Interviewer: How does the starting design, a 75-residue minibinder, sit on its target, a winged helix-turn-helix transcriptional regulator from Lachnospiraceae?

The target is: MENNRERETSERRAGPHGKIHGDCGIPRGRNRRYYRRRTGEESVAQMGRMFFEQIERFHRFSCLQEMSLKLKPSEMMMMIHVDRMAEVSAHEEGVKPSDLTGGGFISKPAVSRMLGNLEEKGYLERTASKHDRRVVFVKLTELGRRCLEEERMYRDQMAEQIFERMGQEKMLMLLNLSEELFDYAEEEVERRKATFTE

The starting design is: SEKEQAILALFSSDTDGEYKALKAFLDEIDEAKENGDDEDDIEASEEEFFASAFALFIKLLTSFLVYLFPDEILQ

Predicted structure:
Amino acid sequence: MENNRERETSERRAGPHGKIHGDCGIPRGRNRRYYRRRTGEESVAQMGRMFFEQIERFHRFSCLQEMSLKLKPSEMMMMIHVDRMAEVSAHEEGVKPSDLTGGGFISKPAVSRMLGNLEEKGYLERTASKHDRRVVFVKLTELGRRCLEEERMYRDQMAEQIFERMGQEKMLMLLNLSEELFDYAEEEVERRKATFTE
Amino acid sequence: SEKEQAILALFSSDTDGEYKALKAFLDEIDEAKENGDDEDDIEASEEEFFASAFALFIKLLTSFLVYLFPDEILQ
């Protein structure tokens, strides 16, 4: 199955963009490898569109992934979460759905919908407590565990290919930029804390 | 455990809807430019669009990295 709707919609909706293209040259002191279509002096409008282009690439990637895989990323993460909690659960039947909503990061309706979808697909099963039939436990079925393992193998192969093609030098550059980003975020948090303690 | 639930919330957010909203927002800006709307209003919209696009981009990149390495991140 092919999905060309996103590309057609994006191309059809693109408006005129010619406000600064005639004067843009290669940035001073930069080579073309660094930023093939970026000058370092882009307007806010140009930068917004550059980030949106990457969002569109990710959207297309996600659509292609769904065609090849049985699990959405959210379903995969819930299955991993259930499986990990079941391993450390005091109950052989699995985990309580209430334990999956703890901390308030995800709503009870959202968890309920996701568990229902996984049960419908046969990846998750519910078992009533022997002590209190009002209490229900959830855990992965054998089919669910196999599906999760197939997803893991796919992800590992993809990550390996990405690392091999990028190489160590570019991976270290990414790490360094990530550390710098986090350093600035930490400085801002500390600056705000000092303001509040005055 | 709080980390696991925060990751689940990240993957449970409606990023497809956010993408579609951003696409519609971009179309509105382009229409405003073609209609000759006020330049200050267009500039304000461009700034808002940039902030929203950057935020969604970071969210998607984060989600992709977590998707690739969930075991490493959850340990």

Designer: The binder's first helix lies against target Met77, His81 and the loop around Phe105. Its second and third helices cover the target helix bearing Phe51, Phe52, Ile55 and Phe58, and the third continues toward target Arg155. All structures and binding effects here are computed, not measured.

Interviewer: With that design as the baseline, does F49L+A53P+F57E reduce binding?

Designer: Yes, predicted binding falls sharply. Binder Phe49 and Phe57 normally cover target Phe52, Phe51 and Ile55, but this variant cannot be placed reliably. Proline probably disrupts the third helix while glutamate brings charge to a greasy surface, though their effects can't be separated.

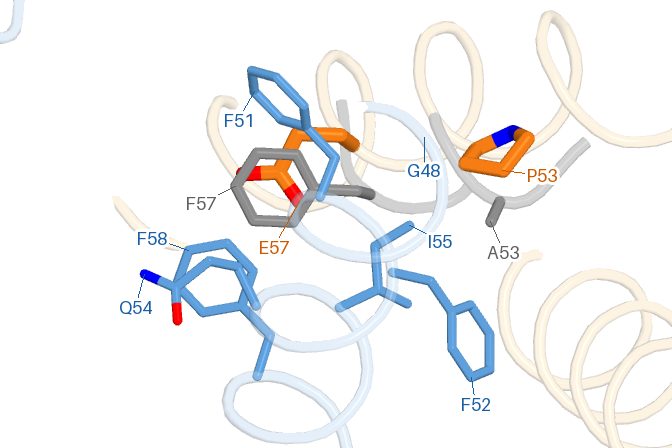
F57E and A53P are shown near target Phe51, Phe52 and Ile55, with old side chains gray, new ones orange and target residues blue. Each close-up shows one of several predicted models, with close polar atoms joined by dashes; the description keeps to bonds found in a majority of the models.

Interviewer: Hypothetically, would E2D+Y19F+F64V make binding worse or better?

Designer: Worse, in the prediction. Binder positions 2 and 19 keep their partners. Phe64 spans target Phe58, Phe61 and Ile162, whereas valine reaches only Phe58, and binder Tyr67 loses its hydrogen bond to target Gln65. The smaller side chain at 64 is the likeliest cause.

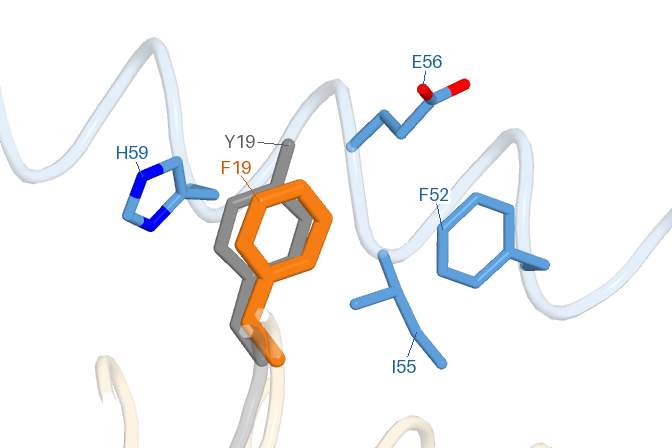
Y19F is shown with target Phe52, Ile55, Glu56 and His59.

Interviewer: Would E4H+L60M+F64I count as affinity maturation?

Designer: No, it erodes computed affinity. Histidine gives up binder Glu4's hydrogen bond to target His81 and salt bridge with Arg84. Binder Met60 keeps leucine's contacts, but Ile64, like valine, reaches only target Phe58. Either loss could matter.

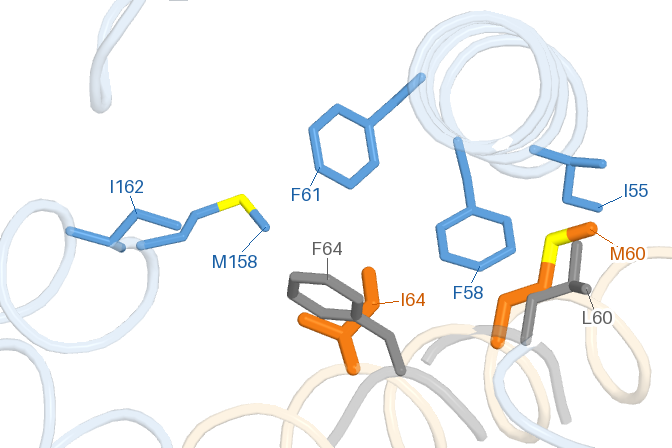
F64I and L60M appear beside target Ile55, Phe58, Phe61 and Ile162.

Interviewer: Does the E4D+D30S+V66L variant bind less or more avidly than the baseline?

Designer: About equally, as modelled, so the baseline stays. Binder Asp4 preserves the salt bridge to target Arg84, and position 66 still only grazes target Met77. Serine removes binder Asp30's salt bridge with target Arg49, which suggests that pair contributes little.

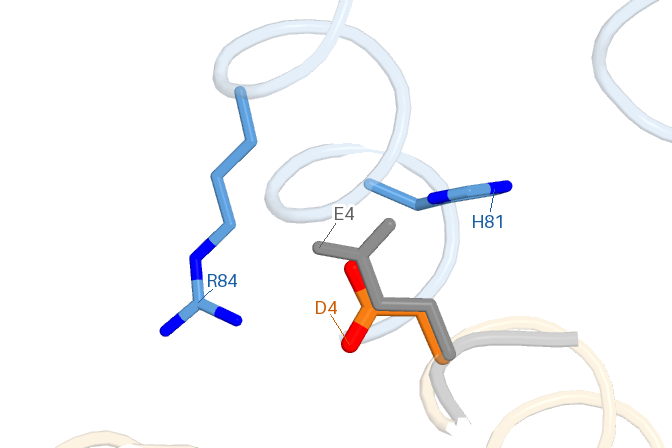
E4D is shown with target His81 and Arg84.

Interviewer: Does L8W+A9W+K23E weaken binding?

Designer: Yes, it is predicted to. Binder Trp8 keeps target Met78 and reaches Ile106 but leaves Met77 and His81. Binder positions 2, 6 and 9 all lose target Phe105, while position 23 stays on target Phe52. The bulky rings may keep the first helix from seating closely.

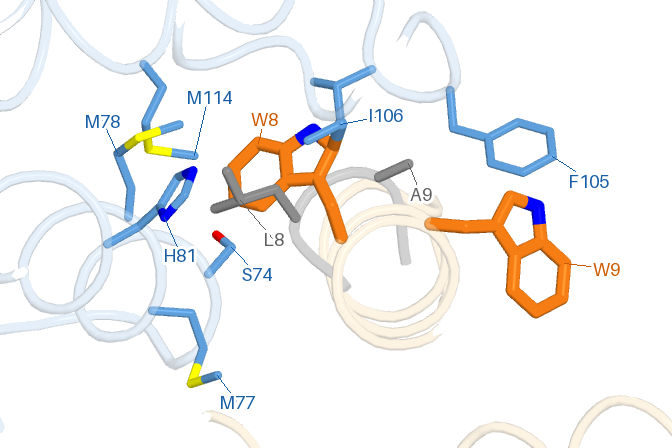
L8W and A9W appear among target Met77, Met78, His81, Phe105 and Ile106.

Interviewer: Would E4Y+Q5E make this a worse binder or a better one?

Designer: Better, by prediction, and it becomes the baseline. Binder Tyr4 trades the salt bridge for a hydrogen bond to target Arg84 and lies across Met77, Ile80, His81 and Arg84. Binder Glu5 extends glutamine's hydrogen bonding along the target backbone, from Gly102 and Gly103 to Gly104. A broad ring plausibly suits that partly hydrophobic patch, and a carboxylate suits a loop's exposed amides, but neither replacement is tested alone.

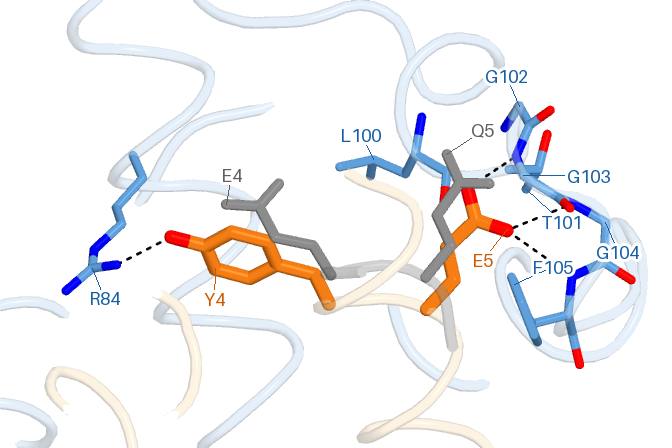
Q5E and E4Y are shown with target Arg84 and the loop from Leu100 to Phe105.

Interviewer: Is E2D+E5N an affinity-maturing change?

Designer: No, predicted affinity stays about flat, and it isn't kept. Binder Asp2 still touches target Phe105. Binder Asn5 hydrogen-bonds only to the backbone of target Gly102 and rests against Phe105 and Ile106. Apparently a smaller polar group can serve here without a charge.

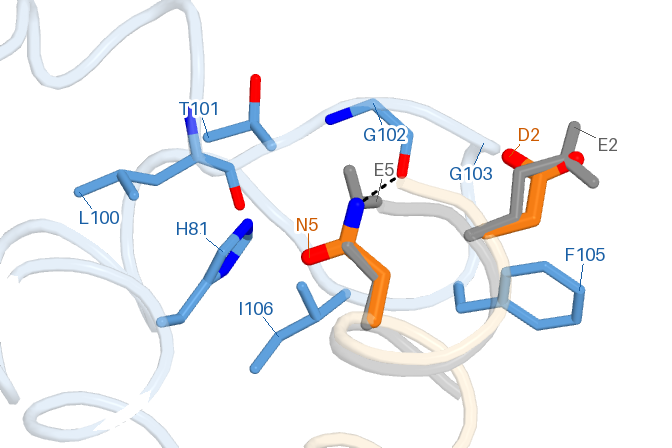
E5N and E2D appear near target Gly102, Phe105 and Ile106.

Interviewer: Can you tell me whether E5L+L56H binds less or more avidly?

Designer: Less avidly, as computed. Binder Leu5 still meets the target loop, but its side chain cannot hydrogen-bond, and binder Tyr4 loses its bond to target Arg84. Binder His56 stays on target Ile55, though a polar ring may suit it less than leucine does.

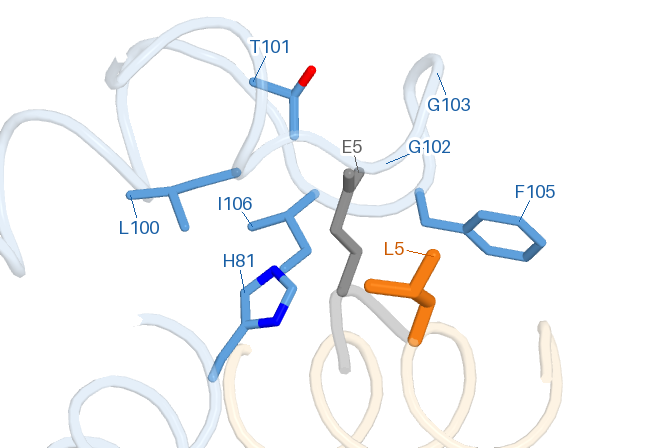
E5L is shown with target His81, Gly102 and Phe105.

Interviewer: Does E2D+L26K+P70I reduce binding?

Designer: No, it increases predicted binding, and all three replacements join the baseline. Binder positions 2 and 26 keep their partners. Where binder Pro70 touches target Arg155, Ile70 settles on target Met76, Met77 and Ile80. Binder Asp71 now forms a salt bridge with Arg155, despite nearby target Asp156. That pairing of hydrophobic with hydrophobic and acid with base probably explains the gain, though P70I isn't isolated.

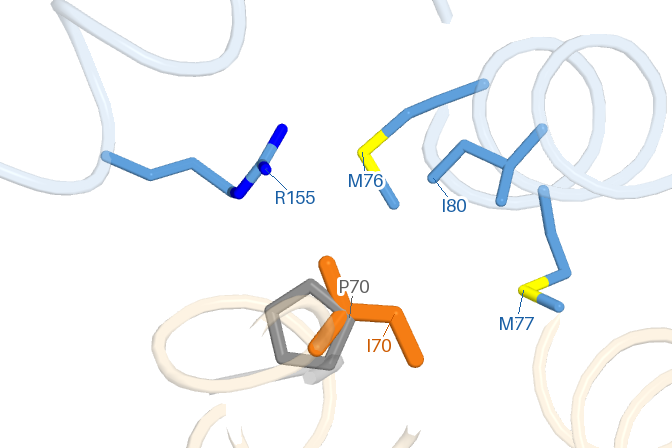
P70I appears beside target Met76, Met77, Ile80 and Arg155.

Interviewer: Would binding be worse or better with Y4Q+F11Y+Y19Q?

Designer: It is expected to be worse. Binder Gln4 hydrogen-bonds to target His81 but gives up Met77 and Ile80. Binder Gln19 keeps only target Ile55, losing Phe52, Glu56 and His59. Position 11 retains its contacts, so lost aromatic coverage at 4 and 19 seems responsible.

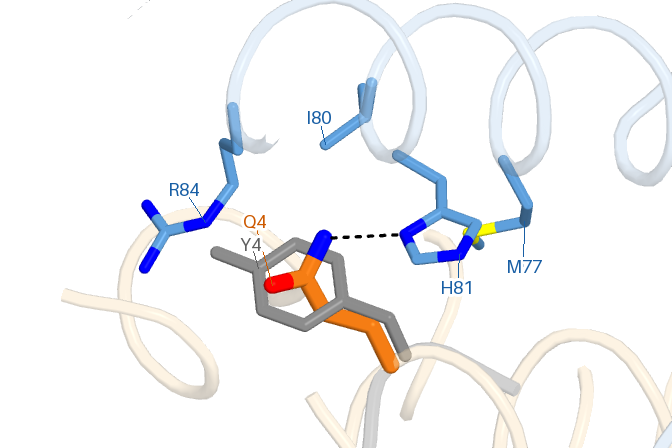
Y4Q is shown with target Met77, Ile80, His81 and Arg84.

Interviewer: Would I7R+L8F+F49W mature affinity?

Designer: No, it severely erodes modelled affinity. Each new side chain keeps the old partners, and binder Trp49 adds target Arg49. However, binder Ala9 loses target Phe105, and binder Lys26 loses target Arg49 and Phe52. Crowding is possible, but the contacts don't fully explain so large a drop.

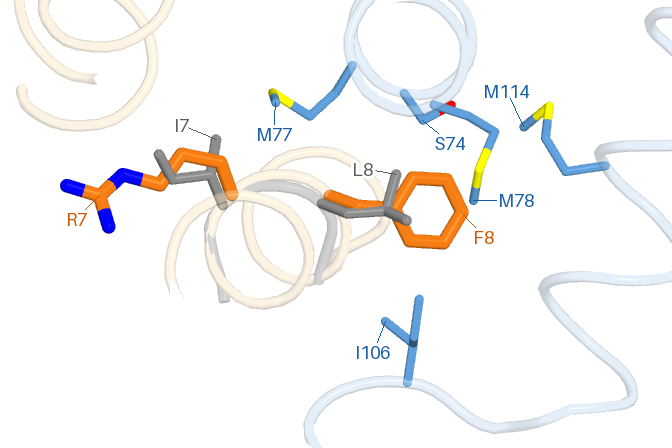
L8F and I7R appear near target Ser74, Met77, Met78, Ile106 and Met114.

Interviewer: Is the Y4W+Y19P variant less or more avid than the baseline?

Designer: Far less, the prediction says. Binder Trp4 keeps only target His81 from tyrosine's patch. Binder Pro19 loses target Phe52 and the hydrogen bond to Glu56, and may distort the second helix, since proline lacks the backbone hydrogen a helix uses.

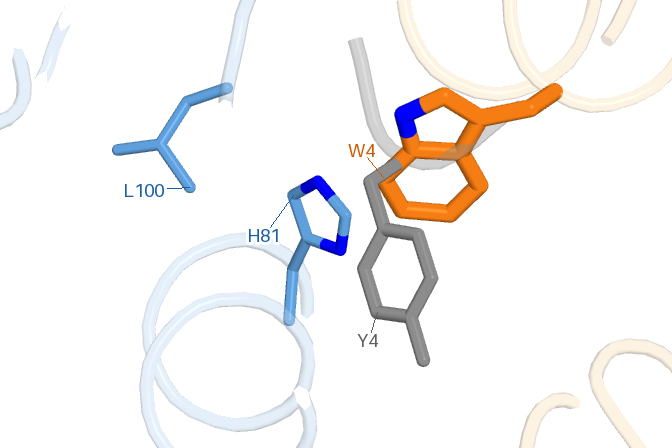
Y4W is shown by target His81 and Leu100, with the old binder laid onto the new pose.

Interviewer: Does Y4F+D71L+Q75R lower binding?

Designer: Yes, computed binding drops. Binder Phe4 covers the same residues as tyrosine, and Arg75 merely brushes target Arg84. Binder Leu71 still touches target Arg152 but cannot form the salt bridge to Arg155. That is the clearest loss, although tyrosine's hydroxyl could also matter.

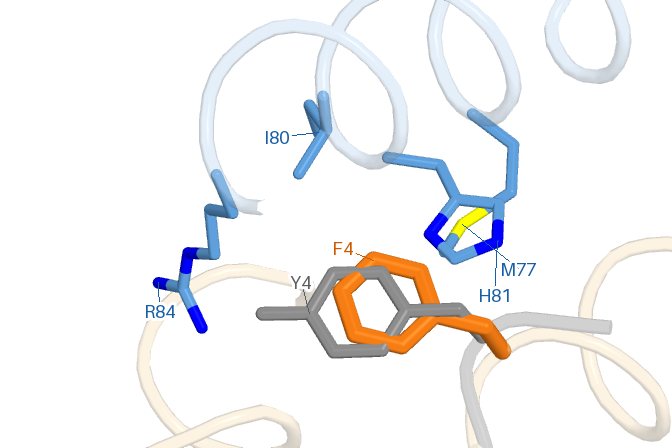
Y4F appears against target Met77, Ile80, His81 and Arg84.

Interviewer: Hypothetically, is binding worse or better after E5P+L8F+A53M?

Designer: Far worse, as predicted, and the pose shifts. Binder Pro5 forfeits the hydrogen bonds to the target loop, while Phe8 keeps leucine's partners. Binder Met53 presses on target Gly48, Phe51, Phe52 and Ile55, which alanine hardly reaches. Those added contacts may reflect wedging more than a good fit.

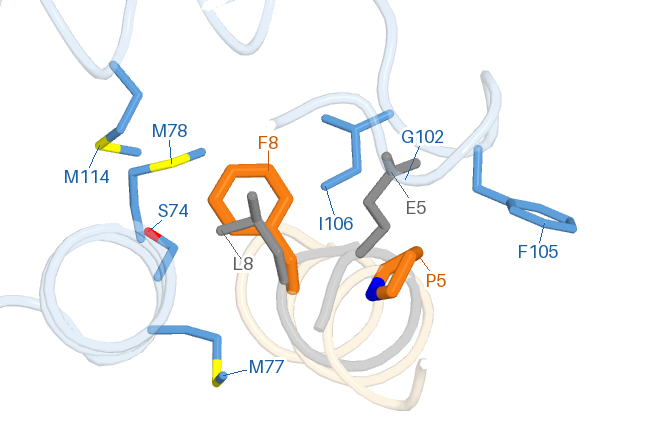
E5P and L8F are shown with target Met77, Met78, Gly102 and Phe105.

Interviewer: Would you call D16R+I70E+D71W affinity-maturing?

Designer: No, predicted affinity declines. Binder Arg16 swaps a hydrogen bond with target His59 for one with Ser62 and a salt bridge to Glu66. Binder Glu70 pairs with target Arg152 and Arg155 but abandons the patch around Met77, and binder Trp71 leaves both arginines. The new charge pairs apparently don't repay what is lost.

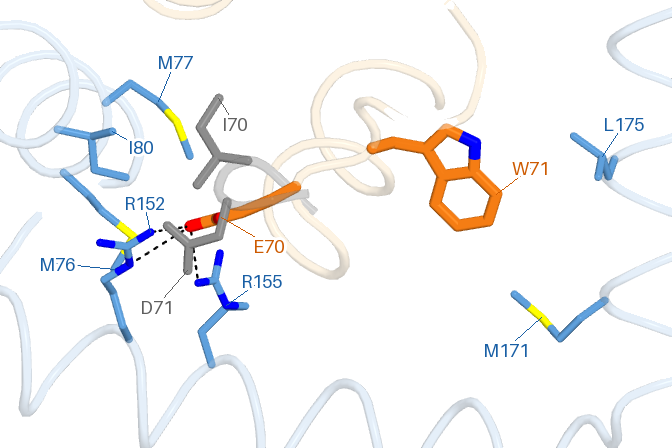
I70E and D71W appear with target Met76, Met77, Ile80, Arg152 and Arg155.

Interviewer: Does Y19S+L60W+Y67T hold the target less or more avidly?

Designer: Much less avidly, as modelled. Binder Ser19 scarcely reaches the target, and Trp60 keeps target Phe58 but loses Ile55. Binder Thr67 retains only target Arg155, giving up Pro73, Met76 and the hydrogen bond to Glu151. Shrinking both tyrosines probably leaves too much surface uncovered.

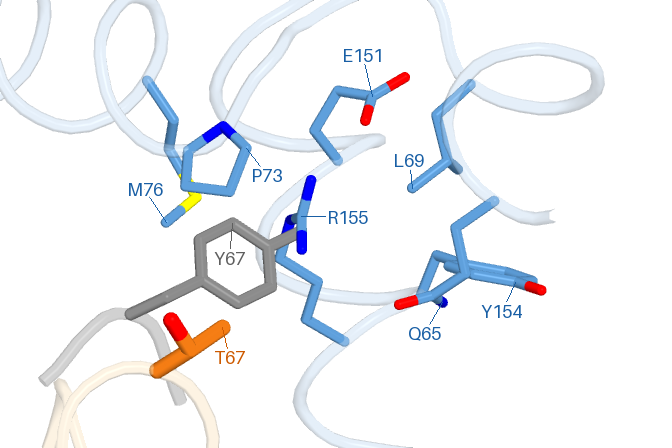
Y67T is shown among target Pro73, Met76, Glu151 and Arg155.

Interviewer: Does E5Q+A9F+A53W reduce binding?

Designer: Yes, a steep reduction is predicted. Binder Gln5 bonds to the backbone of target Leu100 instead of the stretch from Thr101 to Phe105. Binder Phe9 adds target Ile106, and binder Trp53 meets target Phe51, Phe52 and Ile55, but binder Tyr19 loses Phe52 and its bond to Glu56. Bulk in place of alanine may displace more useful contacts.

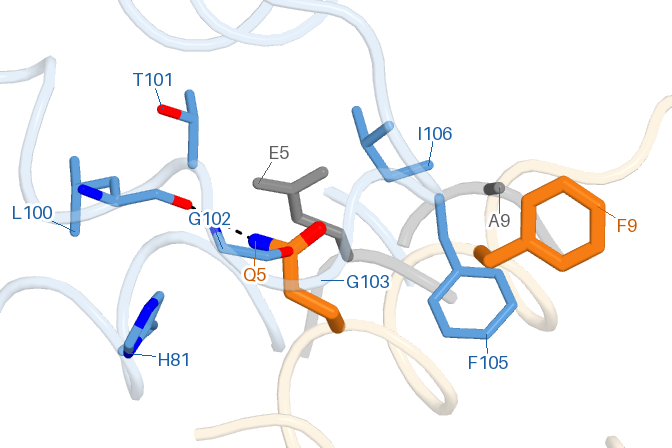
E5Q and A9F appear along the target loop from Leu100 to Ile106.

Interviewer: Would I7V+K23R leave binding worse or better?

Designer: Neither, in the prediction, so the baseline stands. Binder Val7 still touches target Met77, and binder Arg23 still rests on target Phe52, as befits conservative replacements.

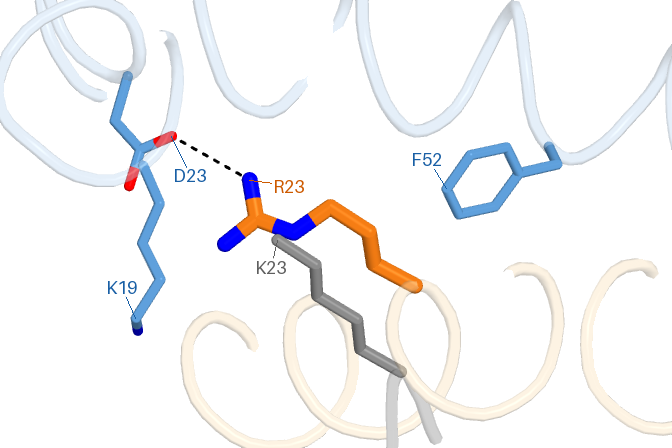
K23R is shown with target Lys19, Asp23 and Phe52.

Interviewer: Which design comes out best overall?

Designer: The one carrying E4Y+Q5E and E2D+L26K+P70I. It is predicted to bind far better than the start, with a confidently modelled interface.

Its sequence is: SDKYEAILALFSSDTDGEYKALKAFKDEIDEAKENGDDEDDIEASEEEFFASAFALFIKLLTSFLVYLFIDEILQ

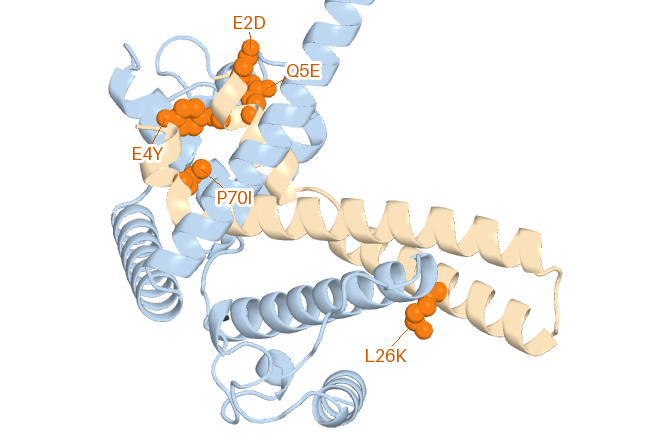
The final complex shows the target in pale blue and the binder in pale orange, with side chains that differ from the start as orange spheres.

Interviewer: What does this target want from a binder?

Designer: The predictions favor broad hydrophobic coverage with well-placed polar groups, though the replacements come in combinations, so each preference is an inference. On the binder's first helix, they favor tyrosine at 4 across target Met77 to Arg84, a hydrogen-bonding glutamate or asparagine at 5 for the glycine-rich loop, and leucine at 8.

Along the target helix from Phe51 to Phe61, they favor keeping binder Tyr19, Phe49, Phe57, Leu60 and Phe64. Further on, they favor binder Tyr67 by target Glu151, a hydrophobic Ile70 against target Met76, Met77 and Ile80, and an acidic Asp71 facing target Arg155.

They disfavor proline at 5, 19 or 53, shrinking the aromatics at 19, 64 and 67, and adding bulk at 8, 9 or 53. Extra contacts or salt bridges don't reliably raise predicted affinity when they come at the cost of existing packing.